Researcher: The target is methylmalonyl-CoA epimerase and the binder is a nanobody, each numbered sequentially along its chain.

Target sequence: MKLEHIGIAVKDLAASNELFASLLGRAHYKIEAVESEGVSTSFFMAGESKIELLEASRADSPIAKFIEKRGEGIHHLAFEVEDIEAEMKRLQAEGYRLLNETPKRGADNKLICFLHPKSSNGVLVELCQSIKD

Starting design: QVQLVESGGGLVQAGGSLRLSCAASGFDDDDYGIRWYRQAPGKEREWVAAIWIFNGDTYYADSVKGRFTISRDNAKNTVYLQMNSLKPEDTAVYYCNVRTIWRLDSRFDYWGQGTQVTVSA

Computed backbone of the complex, before any changes:
Amino acid sequence: MKLEHIGIAVKDLAASNELFASLLGRAHYKIEAVESEGVSTSFFMAGESKIELLEASRADSPIAKFIEKRGEGIHHLAFEVEDIEAEMKRLQAEGYRLLNETPKRGADNKLICFLHPKSSNGVLVELCQSIKD
Amino acid sequence: QVQLVESGGGLVQAGGSLRLSCAASGFDDDDYGIRWYRQAPGKEREWVAAIWIFNGDTYYADSVKGRFTISRDNAKNTVYLQMNSLKPEDTAVYYCNVRTIWRLDSRFDYWGQGTQVTVSA
């Protein structure tokens, strides 16, 4: 299992892009807007892992509500795994609460699932597995 | 563990009113919102209204503003959609859906089974 990315909720993407560019020593390499979900994301490389800065583009966005309730900060951690079904079974047997009963197809040709934040000290954990076709 | 059950659909004449219910269970906190969607035959599912549980904020599609009202009863874990001044174009299957502050992709939302609303001319 390796860290694939960290998602960070921010109020002002432009300001945080400058902050993280200075912190990481390199600018973001991509910005994606998903208007239907009300989120804009900046992507940074940090070694083999990514930093994803998440800005709400609408007041009803999950990111806007996350910030309203919890402030700016880490929204989720994503770990890449070799066998997501085996990991889900292991974690469930160990008492972790899965938000998905089966893996679901996510972005970037990956299978994904989530652990409830109460299982992980208030941090949403994502597991992901690359689909090789 | 999350379960959503819609009820309150039926047949009503144009200009009439109907109240839908979405009973939600399996939540440990109020980190979620309830959204209503509808789907007419041969059309894509469209968003109608939303309410966030922790603060009661409400949102409406332009097509229903002033006619529909979303509300909550947190003691019963139930969200209501009051539909007034109904039109034939409101005919659809109505679904409730849960969105959390933790999910950035609606494909992973929890959905109910739907309830039919039919508005006759």

How does the design sit?

Modeller: Every structure and outcome here is computed, so shifts in binding are predictions rather than measurements. The nanobody grips a target helix carrying P62, K65, F66, E68, K69 and R70. Its CDR1 aspartates pair with target K69, R70 and R97, while W52, F54 and Y59 in CDR2 lie around target K65. In CDR3, I101 and W102 rest on target F66, and L104 reaches the neighbouring strands.

Researcher: What does R to I at position 99 do?

Modeller: The modelled interaction gets stronger, and this becomes the template, the design on which further changes are made. The CDR3 arginine forms a salt bridge with target E37 and leans on P62. Isoleucine keeps only the contact with P62. It may suit that nonpolar ring, but the contacts alone don't explain the gain.

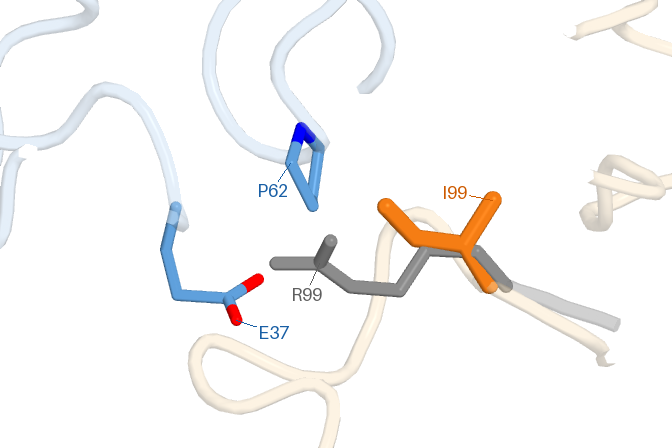
R to I at position 99 beside target E37 and P62, with the old side chain gray, the new one orange and target residues blue. Each close-up shows one of several predicted models, with close polar atoms joined by dashes; some don't hold up in repeat predictions, and the text doesn't count them.

Researcher: And D to G at position 105?

Modeller: It is predicted to bind worse, so the template stays. Glycine removes a negative charge from beside target E37, which sounds helpful. However, binder F108 loses its hold on target K104 and I112, while binder D109 pairs with that lysine. In this setting the loop may rearrange at a net cost.

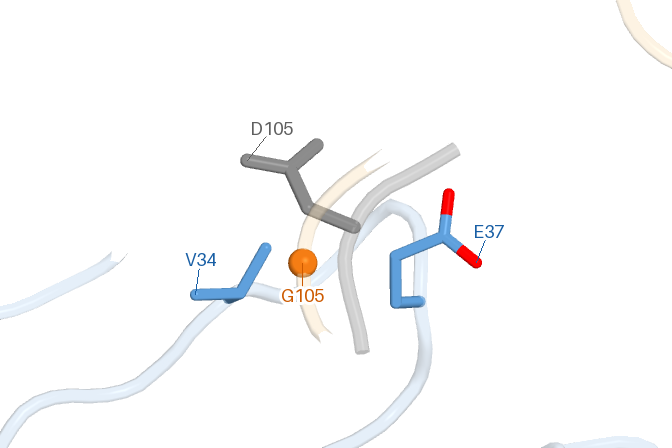
D to G at position 105, with target V34 and E37.

Researcher: What about I to R at position 99, D to G at 105 and R to A at 107 together?

Modeller: That is predicted to be very damaging and is dropped. Binder I99 rests on target P62, D105 sits near target E37, and R107 only grazes target G106 and A107. The variant cannot be placed reliably, so no single change can be blamed.

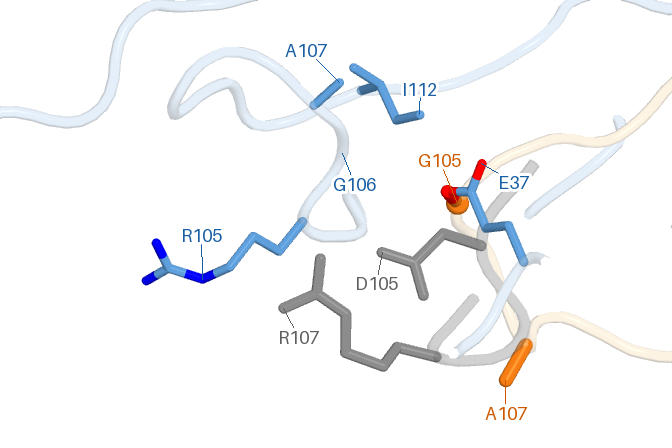
D to G at position 105 and R to A at 107, with target E37, R105, G106, A107 and I112.

Researcher: Next come T to D at position 100, R to A at 103 and R to A at 107.

Modeller: The trio is computed to be favorable, and all three enter the template. These CDR3 positions make only glancing contact, before and after. Elsewhere, binder L104 gains target F114 and the backbone of binder D105 hydrogen-bonds to target E37, though F108 leaves target K104 and I112. Shedding positive charge near a lysine-rich surface may help the loop settle, but the credit belongs to the group.

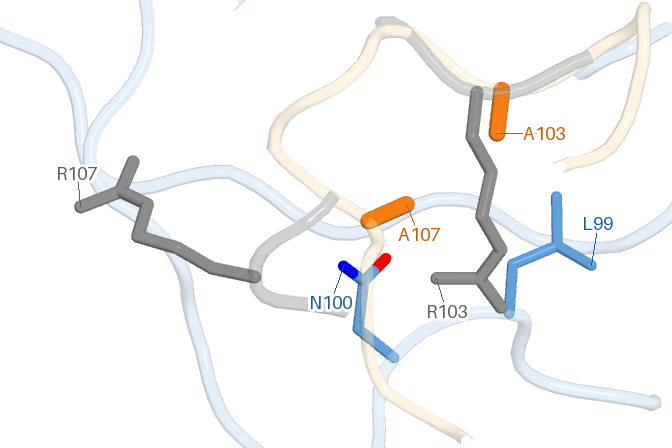
R to A at positions 107 and 103 near target L99 and N100, with the old binder laid onto the new pose.

Researcher: How does W to Q at position 52 fare?

Modeller: The modelled interaction gets much weaker, and tryptophan stays. In CDR2 it lies against target P62 and K65 and hydrogen-bonds to the backbone of D60. With glutamine, no dependable arrangement emerges. Glutamine can also donate a hydrogen bond, so the broad ring is probably what is missed.

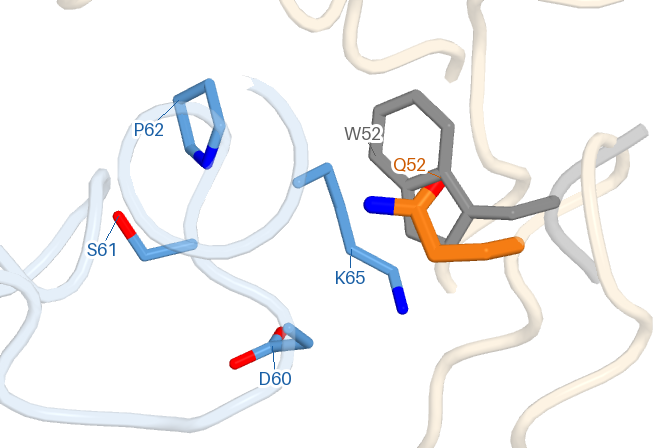
W to Q at position 52, with target D60, S61, P62 and K65.

Researcher: Take Y to S at position 59, W to K at 102 and L to E at 104.

Modeller: That variant is predicted to bind far more weakly and is set aside. Binder Y59 covers target A59, D60 and K65; W102 fits among target F66, R70, P117 and L124; and L104 meets target I63 and F114. The new placement is uncertain. Putting charges on largely greasy surfaces is plausibly costly, though the three effects can't be separated.

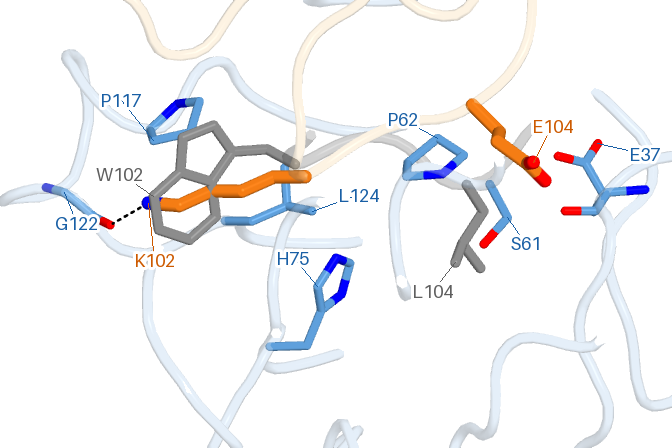
W to K at position 102 and L to E at 104, with target E37, S61, P62, H75, P117, G122 and L124.

Researcher: What of D to V at position 57, L to A at 104 and D to E at 109?

Modeller: These are computed to be strongly unfavorable, leaving the template as it is. Binder D57 and D109 form salt bridges with target K65 and K104 respectively, and binder L104 supplies nonpolar bulk. Valine cannot pair with a charge and alanine fills less space, but without a trustworthy structure either explanation is a guess.

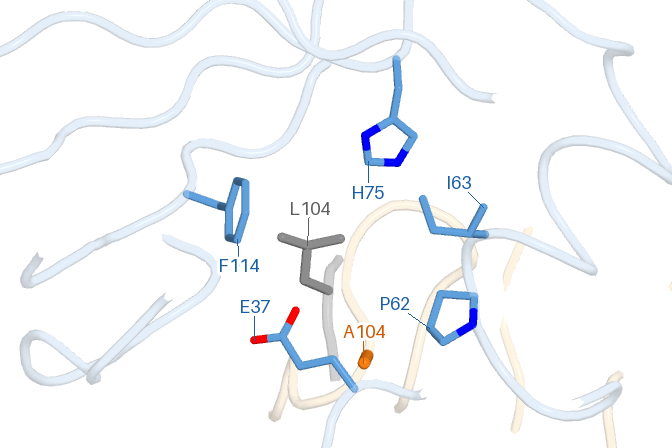
L to A at position 104, with target E37, P62, I63, H75 and F114.

Researcher: And F to M at position 54?

Modeller: It is predicted to bind much worse, so phenylalanine remains. The CDR2 ring spans target K65, E68 and K69, whereas methionine reaches only K65 and E68. Binder D105 also loses its hydrogen bond to target E37, and new contacts from binder D31 and A107 don't compensate. A flat ring seems to cover these long side chains better than a flexible chain does.

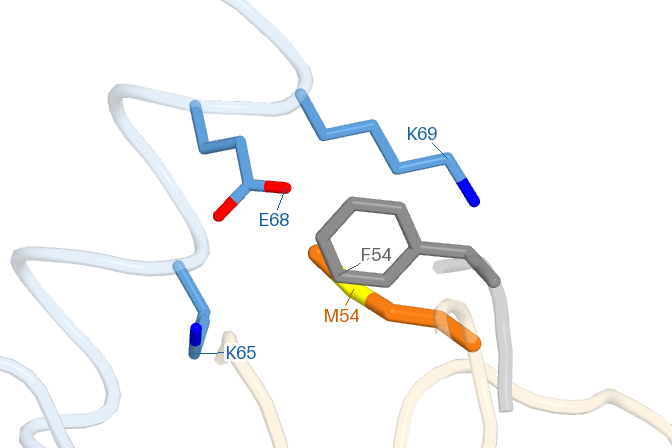
F to M at position 54, with target K65, E68 and K69.

Researcher: What happens with I to Q at position 101?

Modeller: The change is predicted to be severely damaging and isn't kept. Isoleucine nestles against target K65 and F66, while the glutamine variant finds no convincing fit. A polar amide is probably a poor partner for the phenyl ring and the lysine's hydrocarbon stem.

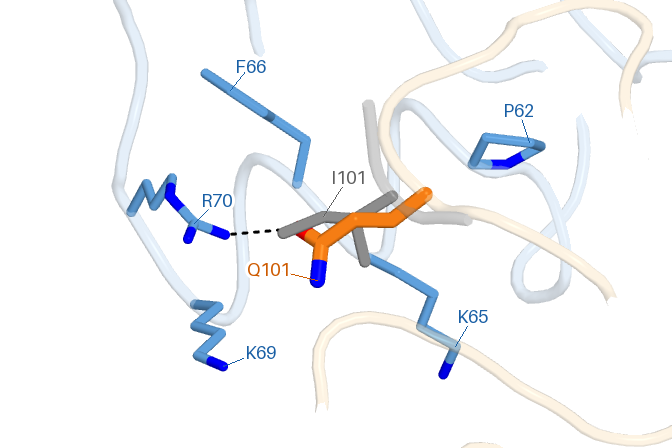
I to Q at position 101, with target P62, K65, F66, K69 and R70.

Researcher: How about W to V at position 102?

Modeller: The modelled interaction gets weaker, and the template holds. Tryptophan touches target F66, R70, P117 and L124, with a backbone hydrogen bond to H75. Valine retains only P117. Binder I99 also leaves target P62, although L104 gains target E37. Being nonpolar is apparently not enough here without size.

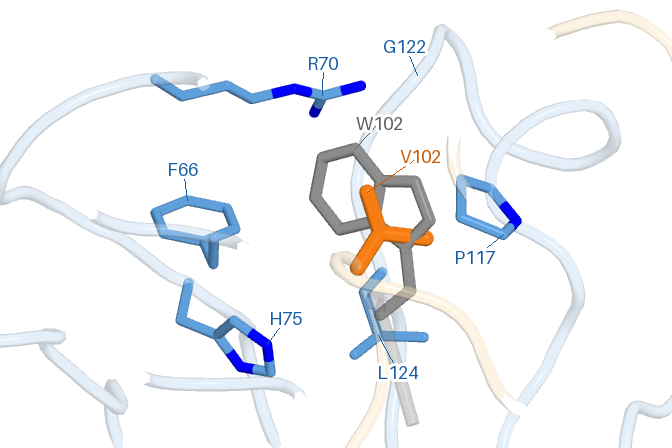
W to V at position 102, with target F66, R70, H75, P117, G122 and L124.

Researcher: Consider D to Y at position 31, D to L at 57 and A to T at 107.

Modeller: Together they are predicted to bind far worse and are discarded. Binder D31 pairs with target K69 and R70, D57 pairs with target K65, and A107 merely brushes target L99. The variant's position is unresolved. Removing two acids facing a basic helix is a likely cause, though neither is changed alone.

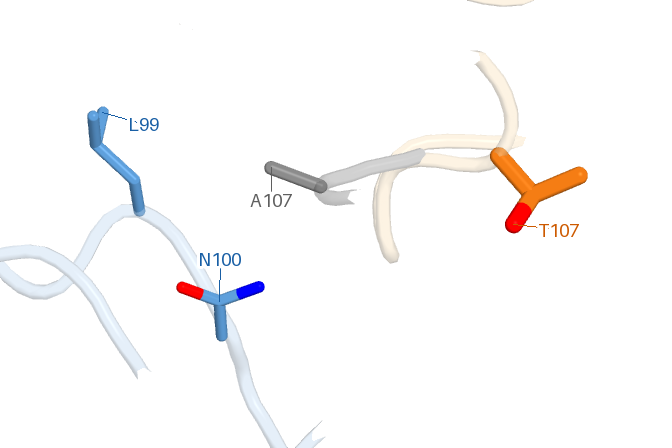
A to T at position 107 near target L99 and N100, with the variant laid onto the earlier design's pose.

Researcher: What does D to G at position 105 do on the current template?

Modeller: This time it is predicted to be advantageous, and it is carried forward. Both residues hydrogen-bond to target E37 through the backbone, so the side chain isn't needed for that. The template now has D100, A103 and A107, and F108 has already left the contacts it lost in the earlier attempt. Removing the acid may therefore come without the earlier cost.

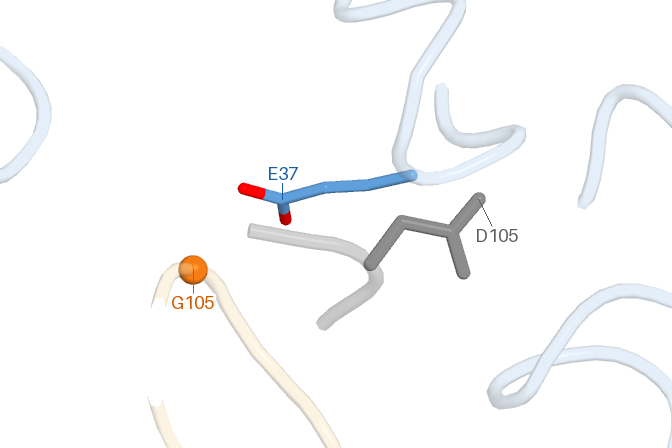
D to G at position 105 beside target E37, with the old binder laid onto the new pose.

Researcher: And D to Y at position 29?

Modeller: It is computed to be highly unfavorable, so aspartate stays. That CDR1 residue hardly reaches target K118, whereas tyrosine lies against H116 and K118 and hydrogen-bonds to H116. Yet binder I101 loses target K69 and R70, and L104 loses target H76. A gain at the rim may be pulling the centre out of place.

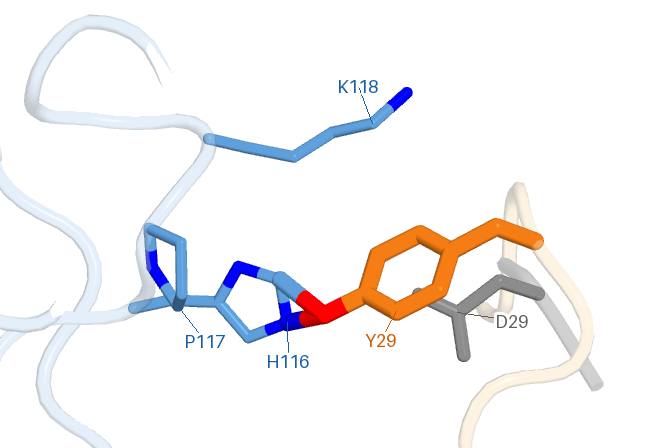
D to Y at position 29, with target H116, P117 and K118.

Researcher: What about I to R at position 99 by itself?

Modeller: It is predicted to be tolerated, with essentially no change, and the template keeps isoleucine. Arginine trades contact with target P62 for the salt bridge to E37, while binder L104 shifts from target H76 to H75 and D31 settles against target K69. Isoleucine's earlier edge evidently depends on the surrounding loop.

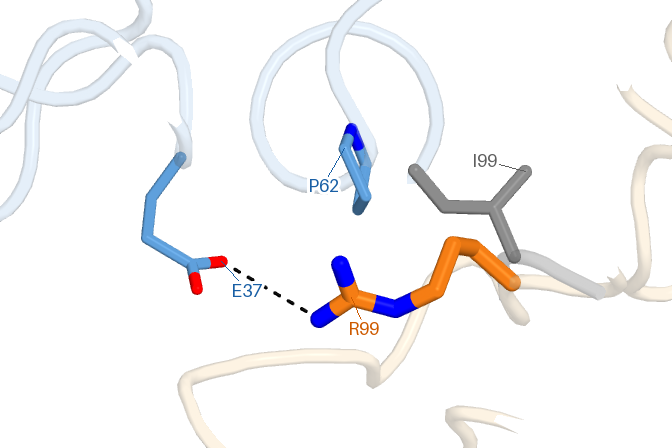
I to R at position 99, with target E37 and P62.

Researcher: And I to V at positions 34 and 53, together with I to R at 99?

Modeller: This design is predicted to bind more tightly and becomes the template. Positions 34 in CDR1 and 53 in CDR2 make no lasting target contact with either residue. R99 again pairs with target E37, the same shifts at L104 and D31 appear, and binder Y59 adds a hydrogen bond to the backbone of target A59. Since arginine alone is neutral, one or both valines probably help, perhaps by adjusting how the loops sit.

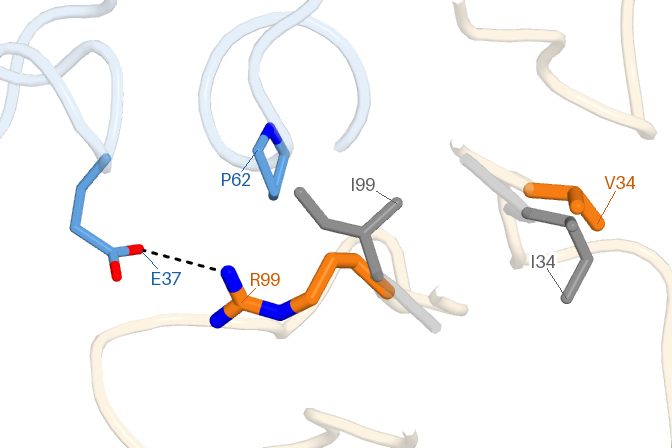
I to R at position 99 and I to V at 34, with target E37 and P62.

Researcher: Which design is best overall?

Modeller: The one from that step, which is predicted to bind far better than the start and has a confidently modelled interface. It carries V34, V53, D100, A103, G105 and A107, with R99 restored.

Final design: QVQLVESGGGLVQAGGSLRLSCAASGFDDDDYGVRWYRQAPGKEREWVAAIWVFNGDTYYADSVKGRFTISRDNAKNTVYLQMNSLKPEDTAVYYCNVRDIWALGSAFDYWGQGTQVTVSA

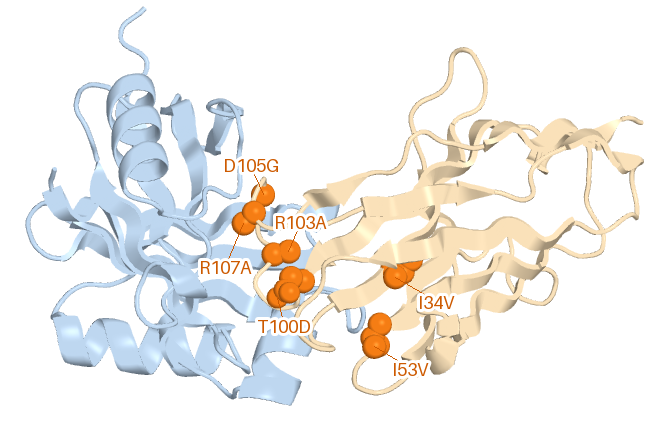
The whole final complex, with the target pale blue, the binder pale orange and side chains that differ from the start as orange spheres.

Researcher: So what does this target want from a binder?

Modeller: The predictions favor aromatic rings at binder positions 52 and 54 against the target helix, nonpolar isoleucine at 101 and a large tryptophan at 102 beside target F66. They also favor keeping Y59, L104 and the acids at 31 and 57, though those are changed only in groups. Position 99 accepts isoleucine or arginine. Small residues at 103, 105 and 107 suit the final loop, but only in context: R99, G105 and A107 fare badly together in an earlier design. Avoid shrinking the central side chains or making them polar, stripping acids that face the target's lysines, and adding bulk at 29.